# Exploring a nanobody interface with a Nif11 domain-containing protein

Our target is a Nif11 domain-containing protein from Cyanophyceae.

Target sequence: MSSQVAQFHQQVLQDRTLVEQLRTAGNFQGFVHLTVKLGKEHGYNFTQREVETYVRRNMLTLIRQFS

Starting nanobody, numbered sequentially along the chain: EVQLVESGGGLVQPGGSLRLSCAASGFTFSSYDMSWVRQAPGKGLEWVSYILSYDGFANYADSVKGRFTISRDNSKNTLYLQMNSLRAEDTASYYCARVSFGNPEGRVWGQGTLVTVSS

Folding the sequences together gives this model.
């Protein structure tokens, strides 16, 4: 079973509006903050710490997907 | 204007070391995550390392872990890559890049510095 952050990540990749919103993040902290905000708006219950952990582990993939 | 200028490349024997520098200007260097990317002759781009501005957390591609160290000196607006135990497979042009999850100002890279590892 994937984490809620991983589930949201997959939802984002299927939604061009979400991808374009996350492309405005700029840096690590911006990306984390925006992910928490958008996740909450889309019904997820994950924390800033959970997103930070996920982003550090997946930084290369996320740079490629959102640059 | 945003600029990144790499230096420190050259010819080195296997097992040798080099230290690459990247001089940054035109933006608040201390606010940006930074990375090194390389391109071997005739190959695609390969991510090497990144370093976060927030806390200095760094990570590396598996191919360079334990041999390369990324660091930054915000007082000098400079990013570094210490490369030890160099191998022929490390031969590439090395580019400094500003990490971006979107690039409203355009993509920012340097011109690159060539590292050749050869006997």
């Amino acid at each position: 079973m994937s984490s809620q952050v991983a589930q949201f990540h997959q939802q984002v990749l299927q939604d061009r509006t979400l991808v374009e919103q996350l492309r405005t993040a700029g840096n690590f902290q911006g990306f984390v903050h925006l992910t928490v905000k958008l996740g909450k708006e889309h019904g997820y219950n994950f924390t800033q710490r959970e997103v930070e952990t996920y982003v550090r582990r997946n930084m290369l993939t996320l740079i490629r997907q959102f640059s | 204007e945003v600029q990144l200028v790499e230096s420190g490349g050259g010819l080195v024997q296997p097992g040798g070391s080099l230290r690459l520098s990247c001089a940054a200007s035109g933006f608040t260097f201390s606010s940006y995550d930074m990375s090194w990317v390389r391109q071997a002759p005739g190959k695609g781009l390969e991510w090497v390392s990144y370093i976060l501005s927030y806390d200095g957390f760094a990570n590396y591609a598996d191919s360079v872990k334990g041999r390369f160290t990324i660091s930054r000196d915000n007082s000098k607006n400079t990013l570094y890559l210490q490369m030890n135990s160099l191998r022929a497979e490390d031969t590439a042009s090395y580019y400094c890049a500003r990490v971006s999850f979107g690039n409203p100002e355009g993509r920012v890279w340097g011109q690159g510095t060539l590292v050749t590892v050869s006997s």

Every structure and every verdict on binding here comes from prediction, and none has been measured.

## Trial 1: Phe57Asn

We begin in the binder's CDR2, where Phe57 rests against Arg56 on a target helix. Changing it to asparagine is predicted to diminish binding, so the starting design remains the current lead. The variant cannot be placed reliably on the target. A broad aromatic ring probably gives the long arginine side chain a surface that a small amide cannot supply.

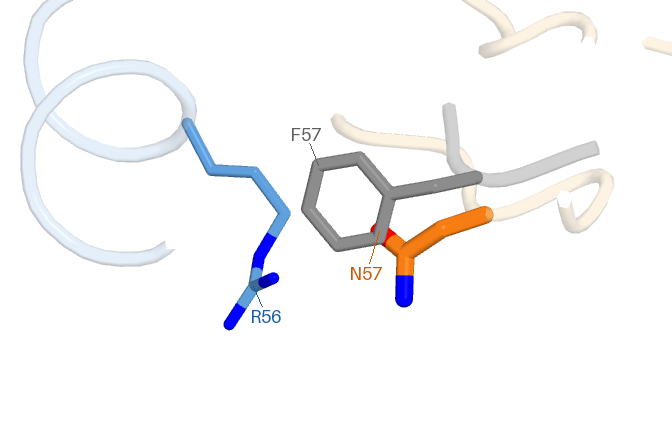
Phe57Asn beside target Arg56, with the old side chain in gray, the new one in orange and the target's residues in blue. These views use one predicted model apiece and draw its polar contacts as dashes; only those that persist from model to model count as bonds in the text.

## Trial 2: Gly102Glu

Over in CDR3, the binder's Gly102 makes a backbone-to-backbone hydrogen bond with target Phe66. Putting glutamate here gives a predicted loss, and we leave it behind. Without a dependable pose we can only infer the cause: a long, charged side chain may be hard to accommodate where the backbones come so close, next to a hydrophobic ring.

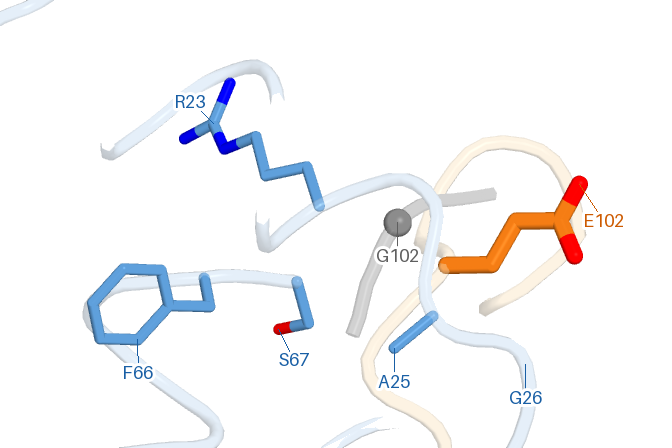
Gly102Glu with target Arg23, Ala25, Gly26, Phe66 and Ser67.

## Trial 3: Asn103Gly

One position along, the binder's Asn103 only grazes target Arg23. What happens if it becomes glycine? Predicted binding is essentially unchanged, and the current lead stays. The glycine brushes target Arg23 and Ser67, while binder Phe101 picks up a backbone hydrogen bond with target Ala25. The asparagine side chain seems to contribute little at this stage.

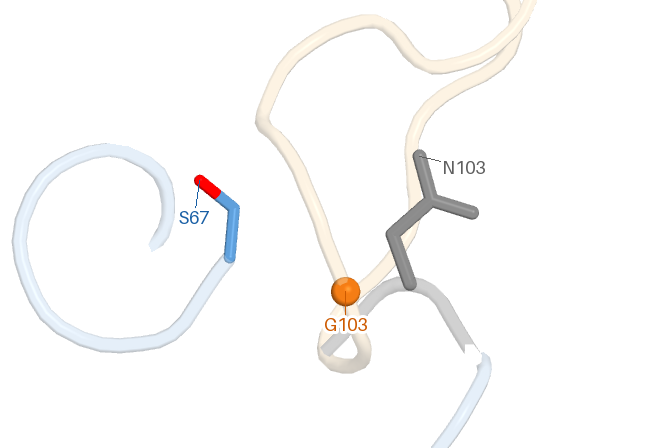
Asn103Gly near target Ser67.

## Trial 4: Phe101Pro

The binder's Phe101, also in CDR3, nestles among target Gly26, Asn27, Phe31, Met59, Leu62 and Ile63. Replacing it with proline leaves predicted binding about level, so we keep phenylalanine.

The proline lies against target Phe28, Phe31, Val55 and Met59. Elsewhere, binder Trp47 reaches target Ile63, and binder Pro104 meets target Ser67. Proline is nonpolar and restricts the backbone, and the rearranged packing may make up for the missing aromatic ring.

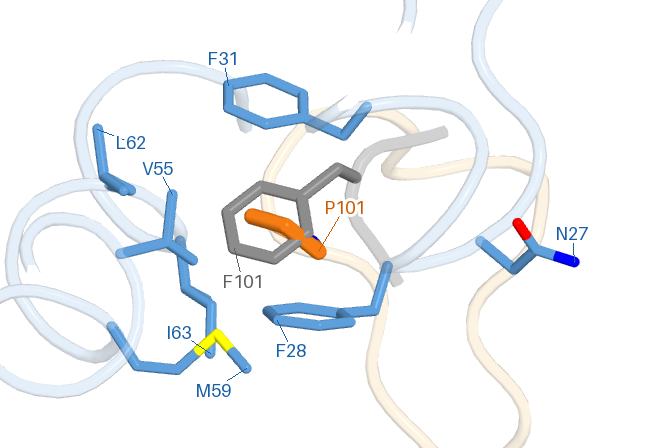
Phe101Pro, with the old binder laid onto the new pose, among target Asn27, Phe28, Phe31, Val55, Met59, Leu62 and Ile63.

## Trial 5: Phe57Arg

We return to binder Phe57, the ring lying against target Arg56, and try arginine. This mutation is predicted to diminish binding and is dropped. No trustworthy arrangement of the complex emerges. Placing a positive charge beside another may be costly, but since neutral asparagine also brings a predicted loss, the simplest shared explanation is removal of the ring.

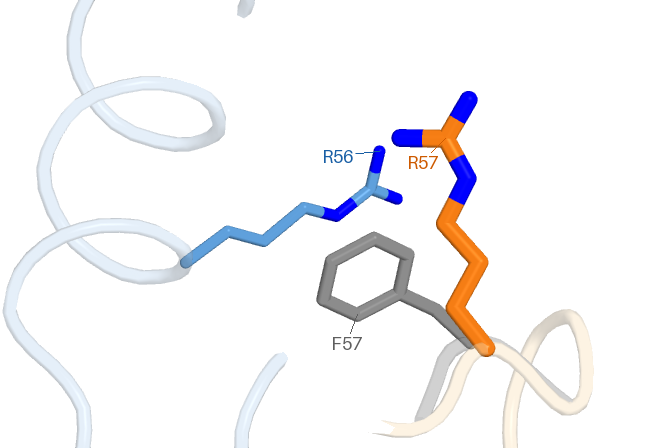
Phe57Arg near target Arg56, with the variant laid onto the earlier design's pose.

## Trial 6: Asp33Trp

In CDR1, the binder's Asp33 forms a hydrogen bond to the backbone of target Phe28. Swapping it for tryptophan yields a predicted loss, so aspartate stays. The variant's position on the target is uncertain. Tryptophan is far bulkier and has no carboxylate to accept a hydrogen bond, and either difference could matter.

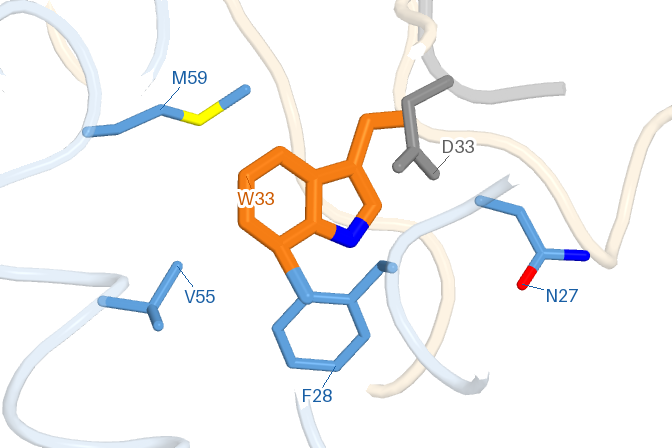
Asp33Trp with target Asn27, Phe28, Val55 and Met59.

## Trial 7: Ser100Arg

The binder's Ser100, in CDR3, makes only glancing contact with target Gly26, Ile63 and Ser67. Arginine in its place is predicted to boost binding, and this variant becomes the current lead.

Arg100 settles against Gly26, in a target loop. Glycine has no side chain, so its backbone is accessible, and the long arginine may cover that surface better than serine can. No salt bridge appears for the new residue, so we have no grounds to credit a charge pair.

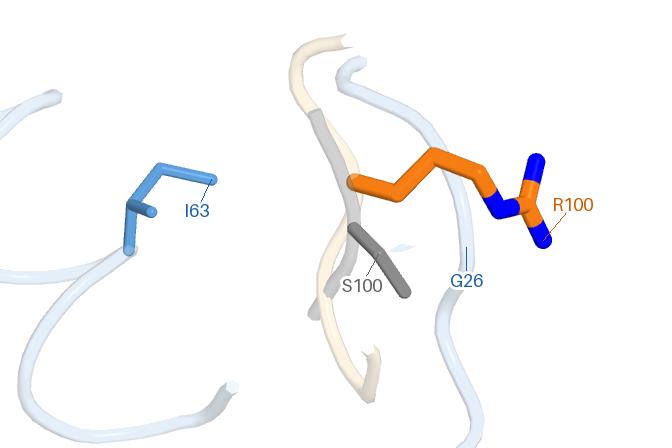
Ser100Arg with target Gly26 and Ile63.

## Trial 8: Phe101Leu

In the current lead, binder Phe101 makes a backbone hydrogen bond with target Gly26 and touches Gly26, Asn27, Phe31, Leu62, Ile63 and Phe66. We try leucine. The result is a predicted loss, and phenylalanine is retained.

No reliable pose is found, but being hydrophobic appears insufficient. Proline is tolerated here, albeit in the starting design, so shape and backbone preference may matter: branched, flexible leucine offers neither a flat ring nor proline's constraint.

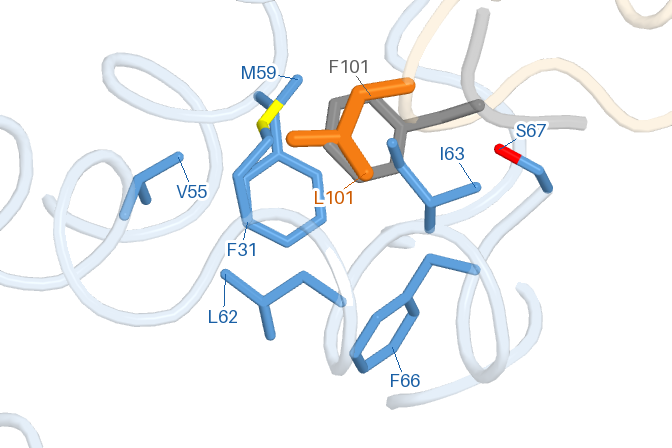
Phe101Leu among target Phe31, Val55, Met59, Leu62, Ile63, Phe66 and Ser67.

## Trial 9: Pro104Leu

Further along CDR3, the binder's Pro104 sits against Ser67, the target's last residue. Mutating it to leucine is predicted to diminish binding sharply, and we discard the change. The complex no longer has a well-defined arrangement. So modest a contact hardly explains so large an effect; more likely, proline helps hold the loop in a shape that suits the target.

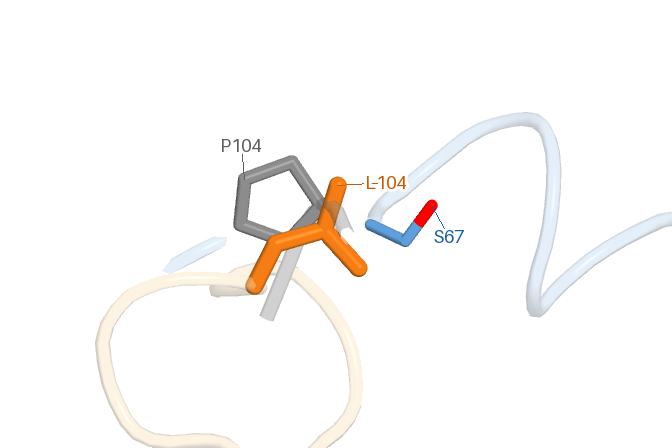
Pro104Leu beside target Ser67.

## Trial 10: Phe101Ser

Consider binder Phe101 again, with its backbone bonded to target Gly26 and its contacts including target Phe31, Leu62, Ile63 and Phe66. This time it becomes serine. We see a large predicted loss, greater than with leucine, and the current lead stands.

The variant has no convincing placement. A small polar side chain would leave this hydrophobic patch poorly covered, without the packing or rigidity that proline can offer.

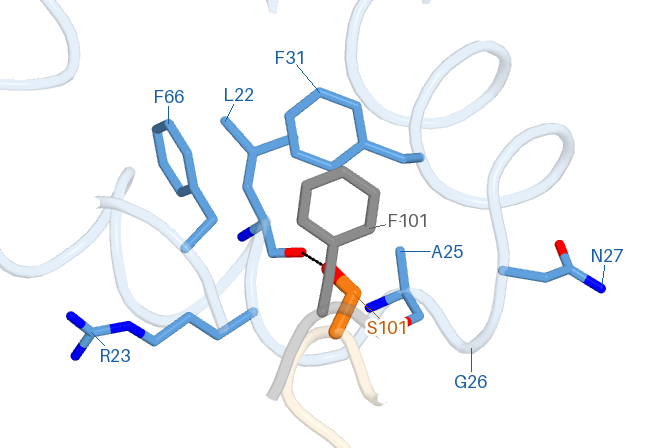
Phe101Ser with target Leu22, Arg23, Ala25, Gly26, Asn27, Phe31 and Phe66.

## Trial 11: Asp33Thr

The binder's Asp33 still hydrogen-bonds to the backbone of target Phe28, and now we substitute threonine, which is similar in size. It is predicted to diminish binding greatly and is set aside. The prediction cannot settle on a pose. Bulk is an unlikely explanation this time, which points toward aspartate's charge or its hydrogen-bonding geometry.

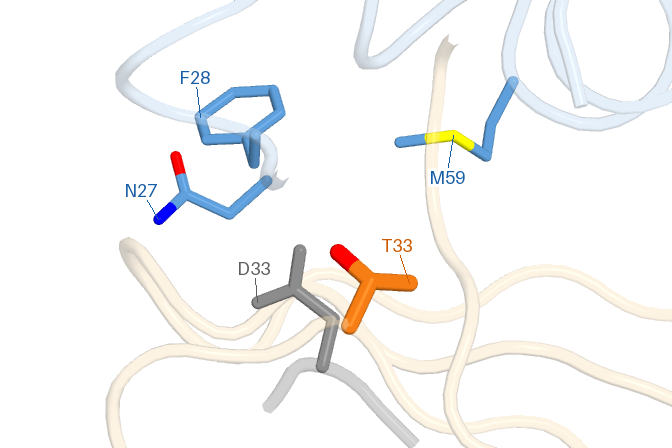
Asp33Thr with target Asn27, Phe28 and Met59.

## Trial 12: Asp33Ser

Next, serine takes the place of binder Asp33 and its link to the target's Phe28 backbone. A large predicted loss follows, so we keep aspartate. Again the placement is unreliable. Serine lacks threonine's branch, so branching is unlikely to be the problem. What tryptophan, threonine and serine all lack is the carboxylate, which the current lead seems to depend on.

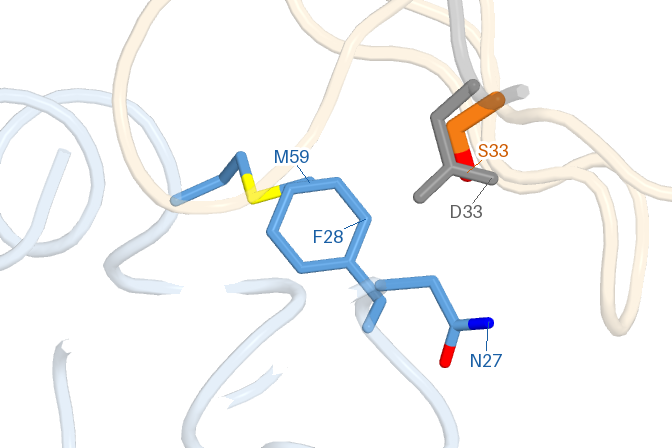
Asp33Ser with target Asn27, Phe28 and Met59.

## Trial 13: Arg100Ala

Now we take binder Arg100, which lies against target Gly26, and trim it to alanine. The mutation is predicted to diminish binding, and arginine stays. Although the variant gives no firm pose to inspect, the pattern is consistent: both short residues, serine and alanine, trail arginine. Reach may be what counts, though we cannot separate length from charge.

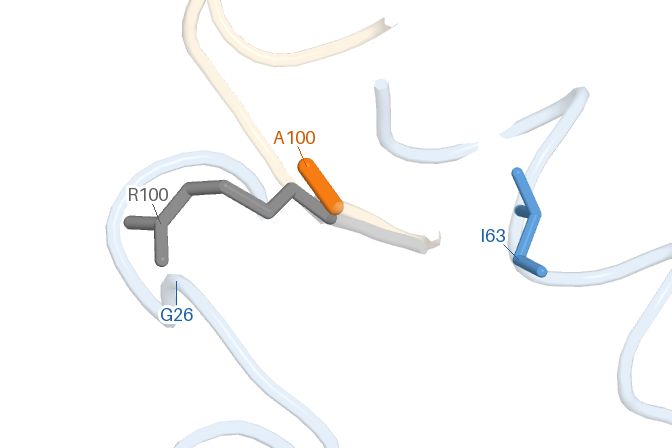
Arg100Ala with target Gly26 and Ile63.

## Trial 14: Pro104Val

Back at binder Pro104, resting on target Ser67, we try valine. The predicted loss is large, and proline is kept. Here too the binding geometry is unresolved. Valine is nonpolar and close to proline in size, yet it fares much as leucine does. That supports the idea that what matters is proline's ring and its hold on the backbone.

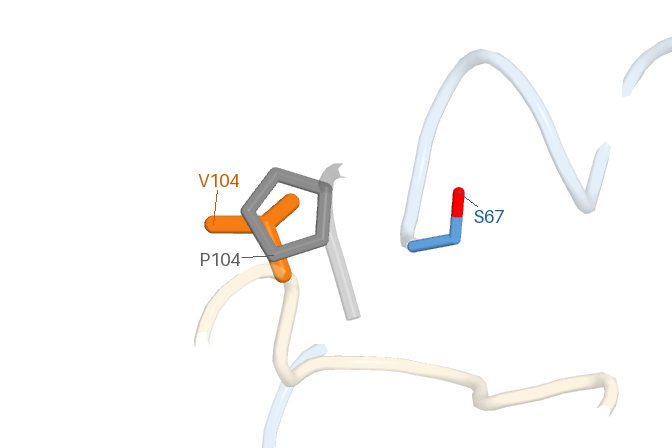
Pro104Val beside target Ser67.

## Trial 15: Val99Glu

The binder's Val99, in CDR3, makes a hydrophobic contact with target Ile63. We replace it with glutamate. The outcome is a predicted gain, and this variant, which also carries Arg100, becomes the current lead.

Glu99 still touches target Ile63, presumably through the nonpolar part of its side chain. Around it, the interface shifts: binder Trp47 meets target Arg64, binder Tyr50 meets target Ile63, and binder Leu52 meets target Met59. Meanwhile, the hydrogen bonds from binder Asp33, Tyr50 and Phe101 to the backbones of target Phe28, Arg56 and Gly26, respectively, disappear.

Better packing along the target helix may outweigh those bonds, though the contacts do not explain why glutamate prompts the shift. Notice that Asp33's bond turns out to be dispensable in this arrangement.

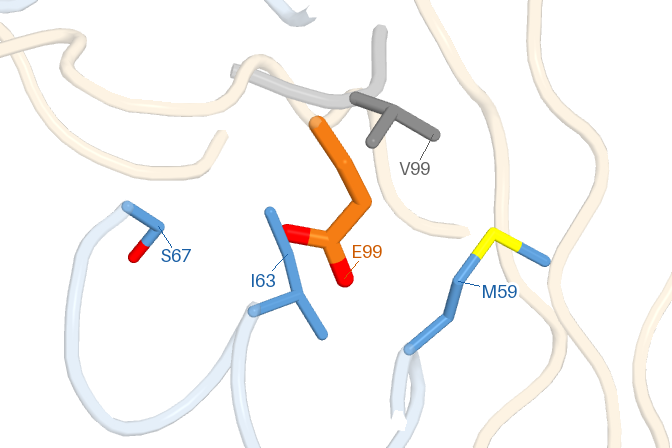
Val99Glu with target Met59, Ile63 and Ser67.

## Trial 16: Gly102Ala

In the current lead, binder Gly102 makes backbone hydrogen bonds with target Ala25, Gly26 and Phe66. Adding a methyl group, to make alanine, is predicted to boost binding, and we carry it forward.

Ala102 trades those bonds for packing against target Phe31 and Phe66. Binder Trp47 moves from target Arg64 to Ile63, which binder Glu99 no longer touches. Binder Asn59 shifts its hydrogen bond from the backbone of target Arg56 to that of Leu60, and also rests against Leu60. A small nonpolar group plausibly suits these aromatic neighbors better than a long, charged glutamate, though glutamate was tried only in the starting design.

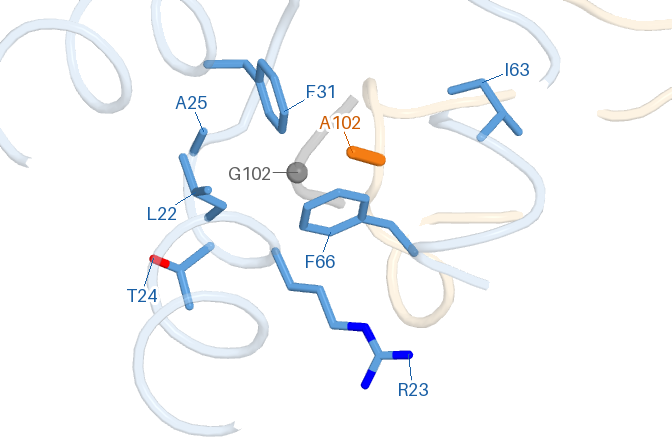
Gly102Ala among target Leu22, Arg23, Thr24, Ala25, Phe31, Ile63 and Phe66.

## The final design

The best design overall combines Val99Glu, Ser100Arg and Gly102Ala, all in CDR3. It shows a large predicted gain over the start, and its interface is modelled with confidence.

Final sequence: EVQLVESGGGLVQPGGSLRLSCAASGFTFSSYDMSWVRQAPGKGLEWVSYILSYDGFANYADSVKGRFTISRDNSKNTLYLQMNSLRAEDTASYYCARERFANPEGRVWGQGTLVTVSS

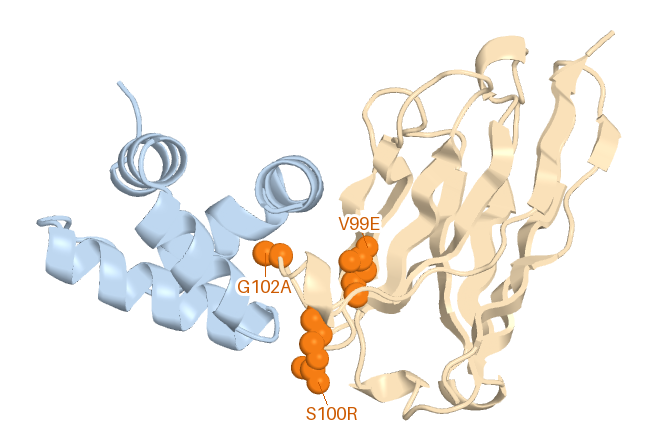
The whole final complex, with the target in pale blue, the binder in pale orange and the side chains that differ from the start as orange spheres.

## What this target wants from a binder

The predictions favor close coverage of the hydrophobic faces of the target's helices. In CDR3, that means phenylalanine at 101, against target Phe28, Phe31, Val55, Met59 and Ile63, and a small alanine at 102, against target Phe31 and Phe66. Proline at 104 probably shapes the loop, meeting target Arg23 and Ser67, while binder Arg107 hydrogen-bonds to that serine. Glutamate at 99 and arginine at 100 are favored too, though neither is among the final contacts, so their roles may be indirect.

Binder Trp47, Tyr50, Leu52 and Tyr54 extend the packing across target Phe28, Gln29, Met59, Leu60 and Ile63, and binder Asn59 bonds to the Leu60 backbone; these positions were not varied. Target Arg56 is met by a salt bridge from binder Asp55 and an aromatic ring at binder position 57.

In the designs where they were tried, the predictions disfavor polar replacements at binder position 57, short side chains at 100, leucine or serine at 101, glutamate at 102, and giving up Pro104 or Asp33. They do allow backbone hydrogen bonds to be lost when new packing takes their place.